Q: The target is a phage tail protein: MREVKAIQGDTLESIAYRYYGTKAVEMLPALLEANASINQIFLNELQKIQLPELTKATAPQMLKLWD

The starting antibody Fv is: VH: QVQLVQSGAEVKKPGASVKVSCKASGYTSRPYLMHWVRQAPGQGLEWMGRILIRGSFIKYAPRLQDRVTMTRDTSTSTVYMELSSLRSEDTAVYYCARTDGLPYPRDYWGQGTTVTVSS VL: DVVMTQSPLSLPVTLGQPASISCKSSQSLLDEFGYLDLNWFQQRPGQSPRRLIYEGSNRDSGVPDRFSGSGSGTDFTLKISRVEAEDVGVYYCMQNLQDPRTFGQGTRLEIK

Co-folded model of the target and the binder:
């Protein structure tokens, strides 16, 4: 879990796409759960966002795909 | 452990609509992505779309987007799939599923709901 | 849409022998994070589907180790090292690289 700041006009969806790319959809539930106190749709640059990490189970497989 | 329980079988005439429910038992407080998948008799699986329980992030299969609507009721932990303008080729078993690999692998399927469209 | 093509469509196997099912995608399923966005599902007669393999080669919890997935880019294989009676059913590959999610046609595994 790391913390990032929103950009003016962000949504949690735009944040998911910015940080997770093609994995945004799968990570949205975790992002919403980690930020359950945020109820507004549009965020501002002062908003801190908890950003769940991708799971460890997939990182070693990434390296093996180059063999 | 989460279980997905779907509404009972339906028989419909062409041109009607059907609304299938999928209720998650075991917990209701966490957001989760629900997929809908259908299977015509003797045929393979077809993805229909997905809905996030919290928020409005919904995506439909392009072949069905004009006729399918997915909604949820967080107070009852229930997701709905409605298919309108039914045709005979919509005869199928309809499944709800929570099947994700990230951030943690999960695989839960409803028991299936048979929808028969006949004149 | 990503097209998923399975072979064979019908697979009769002798009990206790290995089985192998092929799945080919119309484009690479390797994403920008290095995940292989390919899943394998089993559907036993009269039952809902059940996922066996996610991300190309990872077994889901409770899946016997006689099931293994492998592949790269566009070519994927599900192997069963020793087929048991309970393995009868239809096997589907599915890509989750992009929407719409798409399945292969299915491979019917039967005991001969």

A: The structures and binding effects described here are all predicted rather than measured.

Q: Numbering each chain sequentially, with H: for heavy, L: for light and no prefix for the target, is L:Tyr35 to Phe an upgrade or a downgrade for binding?

A: Neither; it is predicted to be a sideways move. Both rings rest against Lys23 from this CDR-L1 position, so the hydroxyl seems dispensable. The starting design remains the parent, the best so far, on which each edit is made.

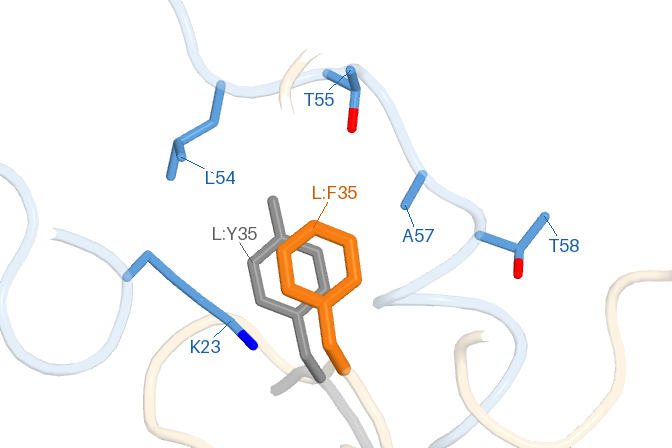
L:Tyr35 to Phe near Lys23 and Leu54, with the old side chain gray, the new one orange and target residues blue. Each close-up shows one of several predicted models, with close polar atoms joined by dashes; a bond that most other predictions lack is treated as absent in the text.

Q: Will the target be bound less tightly after L:Arg101 to Lys, in CDR-L3?

A: Yes, less tightly, according to the prediction. Arginine only grazes Val25, and lysine makes no lasting contact. Both are positive, so arginine's reach or shape may matter, though so faint a contact explains little. Arginine stays.

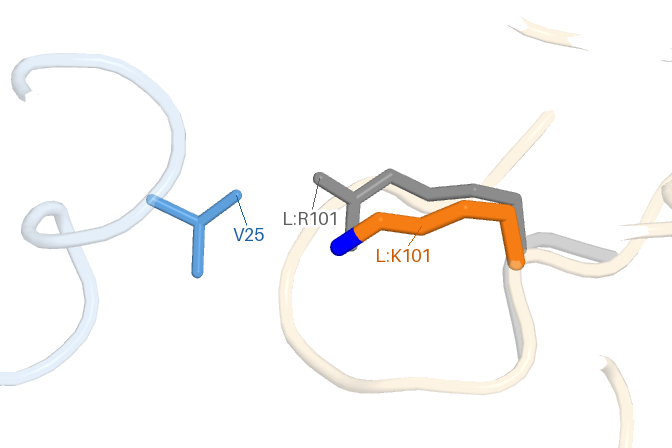
L:Arg101 to Lys, shown with Val25.

Q: Is the L:Leu36 to Ile variant a stronger binder?

A: No, it is expected to bind about as well. Neither side chain at this CDR-L1 position steadily touches the target, which may be why moving the branch matters little. The parent is unchanged.

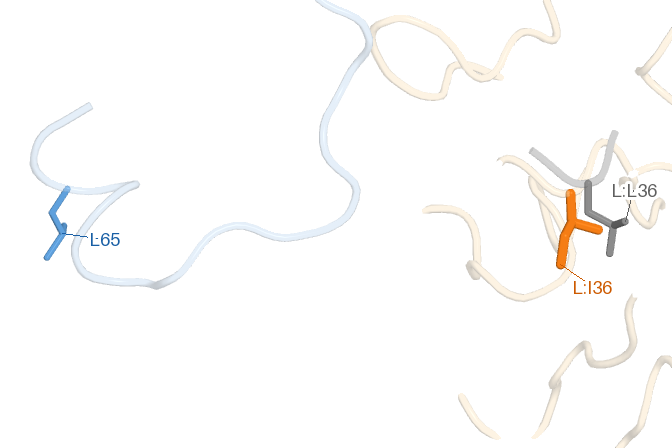
L:Leu36 to Ile, with the target's Leu65.

Q: How does L:Phe33 to Glu, in the same loop, rate for binding?

A: Very harmful, the prediction suggests. Phenylalanine nestles against Tyr20, Lys23 and Leu54, whereas the glutamate variant cannot be placed reliably on the target. A carboxylate probably suits this largely nonpolar patch poorly, even with a lysine nearby. The ring stays.

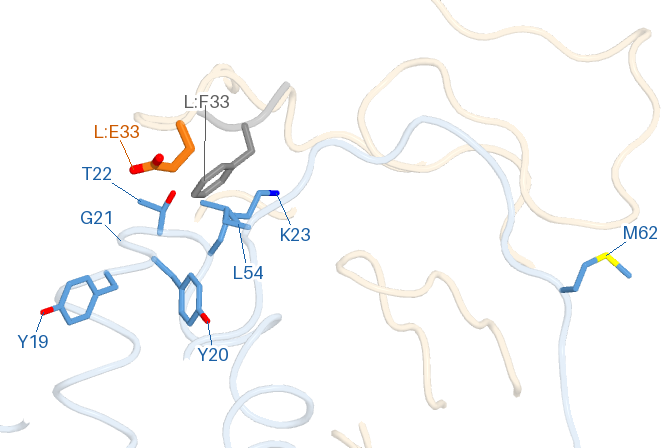
L:Phe33 to Glu, with Tyr20, Lys23 and Leu54.

Q: Is L:Tyr35 to Gly an upgrade or a downgrade?

A: Neither; computed binding is about level. This position loses its contact with Lys23, but the binder shifts and L:Asp31 now lies against that lysine, perhaps compensating. The parent keeps tyrosine.

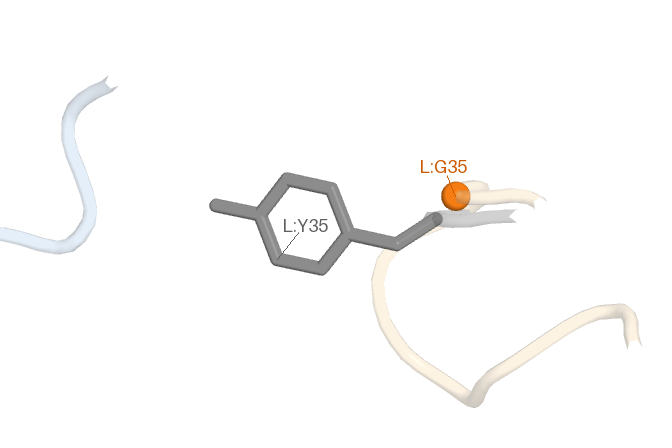
L:Tyr35 to Gly, with the old binder laid onto the new pose.

Q: Does the hold on the target loosen after H:Leu33 to Ile, in CDR-H1?

A: Yes, the modelled hold is looser. Leucine sits against Val25, while isoleucine meets Pro29 in a shifted pose. H:Pro103 loses Met27 and Ala30, and L:Asp37 comes near Glu26, another negative charge. Branching closer to the backbone may disturb the wider fit, so leucine stays.

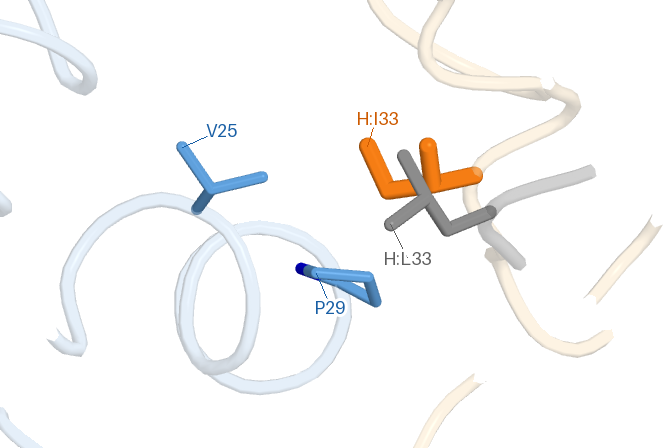
H:Leu33 to Ile, with Val25 and Pro29.

Q: Does H:Leu102 to Pro, in CDR-H3, make a stronger binder?

A: No, it is predicted to be weaker. Leucine leans on Lys23 and Glu26, and its backbone hydrogen-bonds to Glu26. The proline variant has no trustworthy pose to inspect, but proline lacks an amide hydrogen and restricts the backbone, which could break that bond. The edit is dropped.

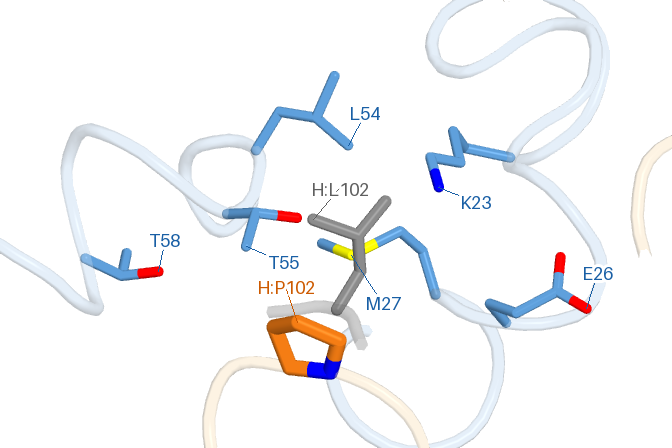
H:Leu102 to Pro, with Lys23, Glu26 and Met27.

Q: Rate H:Phe57 to Tyr, in CDR-H2, for its effect on binding.

A: Most likely beneficial, as modelled. Both rings touch Glu13, Val25 and Leu28, so the contacts do not explain the gain. The hydroxyl may suit the polar surroundings of Glu13, though no new hydrogen bond appears. This variant becomes the parent.

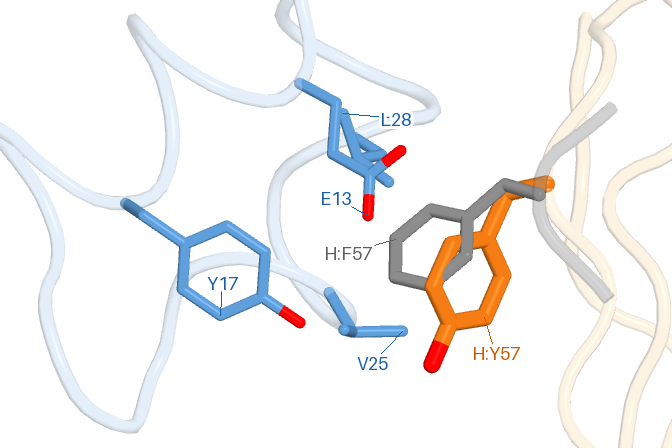
H:Phe57 to Tyr, with Glu13, Tyr17, Val25 and Leu28.

Q: On that parent, is H:Arg30 to Phe, in CDR-H1, an upgrade or a downgrade?

A: A predicted downgrade. Arginine both rests against Glu33 and forms a salt bridge with it. Phenylalanine keeps the touch but loses the bridge, suggesting that the charge is what counts here. Arginine is retained.

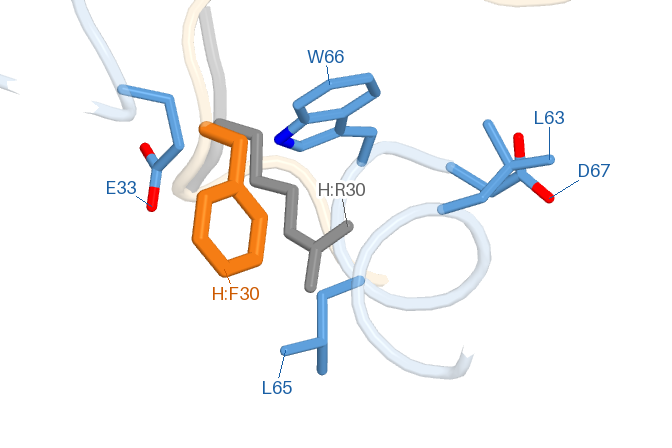
H:Arg30 to Phe, with Glu33, Trp66 and Asp67.

Q: Will the target be bound less tightly after H:Pro31 to Tyr, next door?

A: No, it is expected to be bound more tightly. Tyrosine meets Pro29, Leu32 and Glu33 just as proline does, while H:Tyr57 loses touch with Leu28. The broad ring may cover this stretch of helix more fully. The edit joins H:Tyr57 in the new parent.

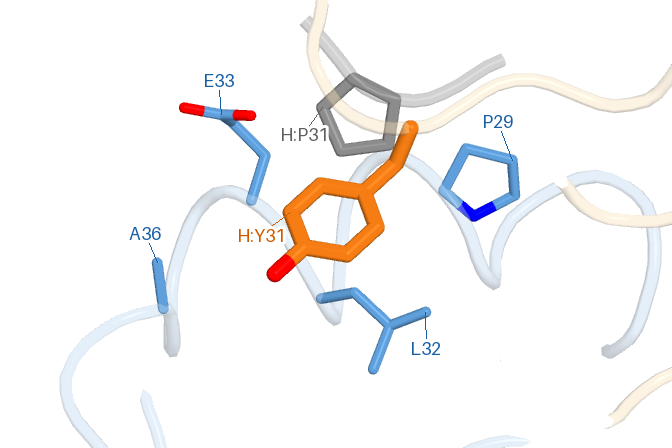
H:Pro31 to Tyr, with Pro29, Leu32, Glu33 and Ala36.

Q: Is the H:Asp100 to Ala variant, in CDR-H3, a stronger binder?

A: No, its computed binding is far weaker. Aspartate lies against Glu26 despite their like charges, and alanine has no stable contact. The pose moves, H:Gly101 and H:Leu102 both lose their backbone hydrogen bonds to Glu26, and H:Leu52 leaves Leu28. In exchange, L:Asn96 hydrogen-bonds to Glu26 and H:Tyr57 regains Leu28, apparently too little to compensate. Aspartate may hold the loop in the shape that grips Glu26, and it stays.

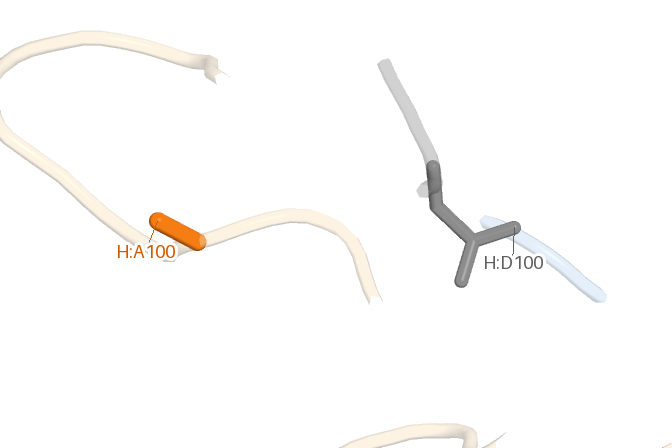
H:Asp100 to Ala, with the old binder superimposed on the new pose.

Q: How does L:Asp37 to Leu, in CDR-L1, rate?

A: Most likely harmful to binding, by prediction. Aspartate forms a salt bridge with Lys23, whereas uncharged leucine merely brushes Thr22 and Lys23. L:Phe33 also loses that lysine. L:Glu55 picks up a bridge to it, but seems an inadequate substitute. The parent stands.

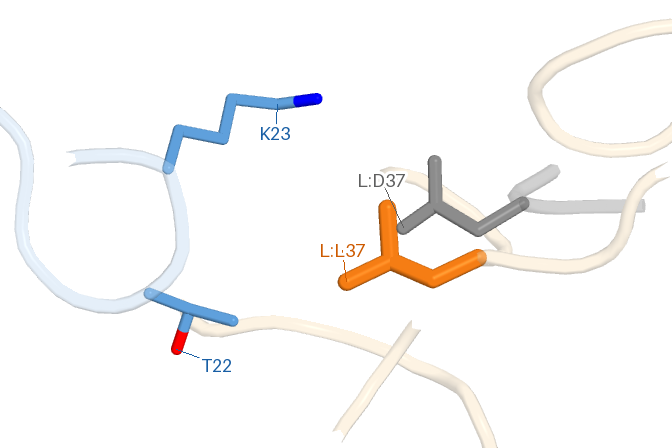
L:Asp37 to Leu, with Thr22 and Lys23.

Q: Is this round's edit, H:Tyr31 to Asn, an upgrade or a downgrade?

A: A large downgrade in modelled binding. Asparagine keeps Pro29 and Leu32 but loses Glu33. The binder shifts, taking H:Leu33 off Pro29, although H:Arg54 gains a hydrogen bond to the Ile38 backbone and H:Tyr57 meets Glu13. A small polar amide probably covers this patch poorly. Tyrosine stays.

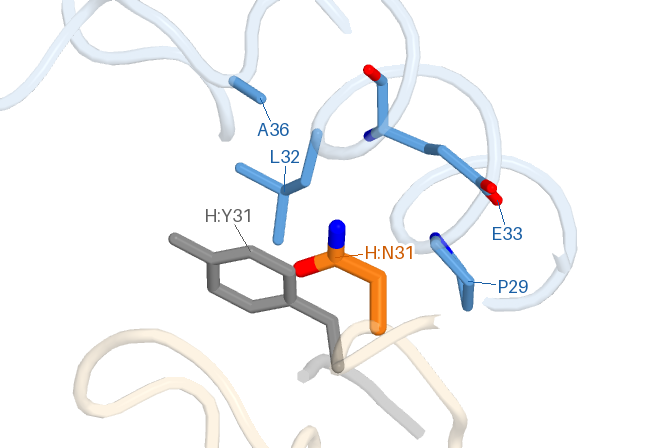
H:Tyr31 to Asn, with Pro29, Leu32 and Glu33.

Q: Will binding be less tight after H:Tyr104 to Ser, in CDR-H3?

A: No, it is predicted to be about equally tight. Tyrosine only skims Thr55, serine makes no regular contact, and H:Tyr57 recovers Leu28. This ring seems to contribute little, and the round leaves the parent unchanged.

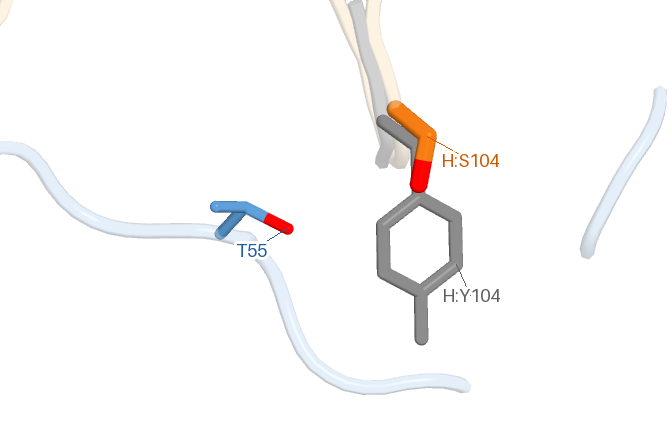
H:Tyr104 to Ser, shown with Thr55.

Q: Does H:Tyr31 to Ile give a stronger binder?

A: No, a much weaker one is predicted. Isoleucine still touches Pro29, Leu32 and Glu33, so those contacts alone do not explain it. Elsewhere H:Tyr57 regains Leu28, H:Asp100 parts from Glu26, and negative L:Glu55 approaches that glutamate. Taken with proline and asparagine, this suggests that the position favors tyrosine's broad ring, and that hydrophobicity is not enough. The edit is discarded.

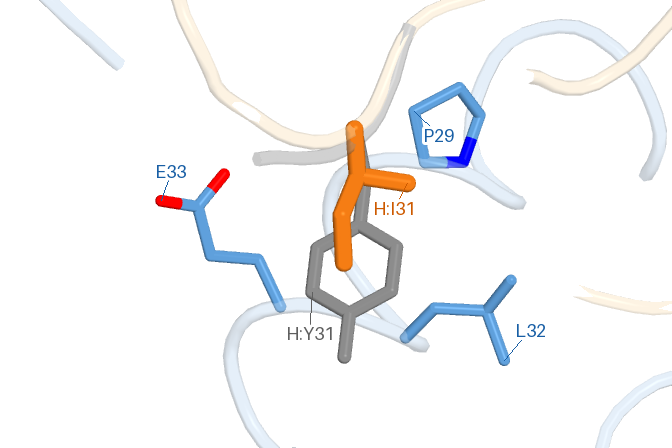
H:Tyr31 to Ile near Pro29, Leu32 and Glu33, with the old binder laid onto the new pose.

Q: Which design is best overall?

A: The one carrying H:Phe57 to Tyr and H:Pro31 to Tyr. It is predicted to bind far better than the start, with moderate confidence in its interface.

Its sequence is: VH: QVQLVQSGAEVKKPGASVKVSCKASGYTSRYYLMHWVRQAPGQGLEWMGRILIRGSYIKYAPRLQDRVTMTRDTSTSTVYMELSSLRSEDTAVYYCARTDGLPYPRDYWGQGTTVTVSS VL: DVVMTQSPLSLPVTLGQPASISCKSSQSLLDEFGYLDLNWFQQRPGQSPRRLIYEGSNRDSGVPDRFSGSGSGTDFTLKISRVEAEDVGVYYCMQNLQDPRTFGQGTRLEIK

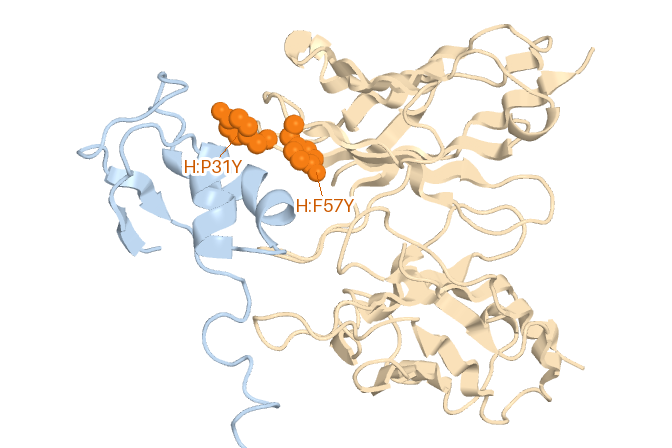
The whole final complex, with the target pale blue, the binder pale orange and side chains that differ from the start as orange spheres.

Q: What does this target want from a binder?

A: The predictions favor aromatic rings at three places: H:Tyr31 over Pro29, Leu32 and Glu33, H:Tyr57 beside Val25, and L:Phe33 against Tyr20, Lys23 and Leu54. They also favor opposite charges, pairing H:Arg30 with Glu33 and L:Asp37 with Lys23. In CDR-H3 they prefer H:Asp100 and H:Leu102, with the loop's backbone hydrogen-bonded to Glu26.

They argue against removing those rings or charges, even the seemingly repulsive H:Asp100, and against proline in place of H:Leu102. Conservative edits at H:Leu33 and L:Arg101 also cost predicted binding, whereas L:Tyr35, L:Leu36 and H:Tyr104 tolerate the replacements tried.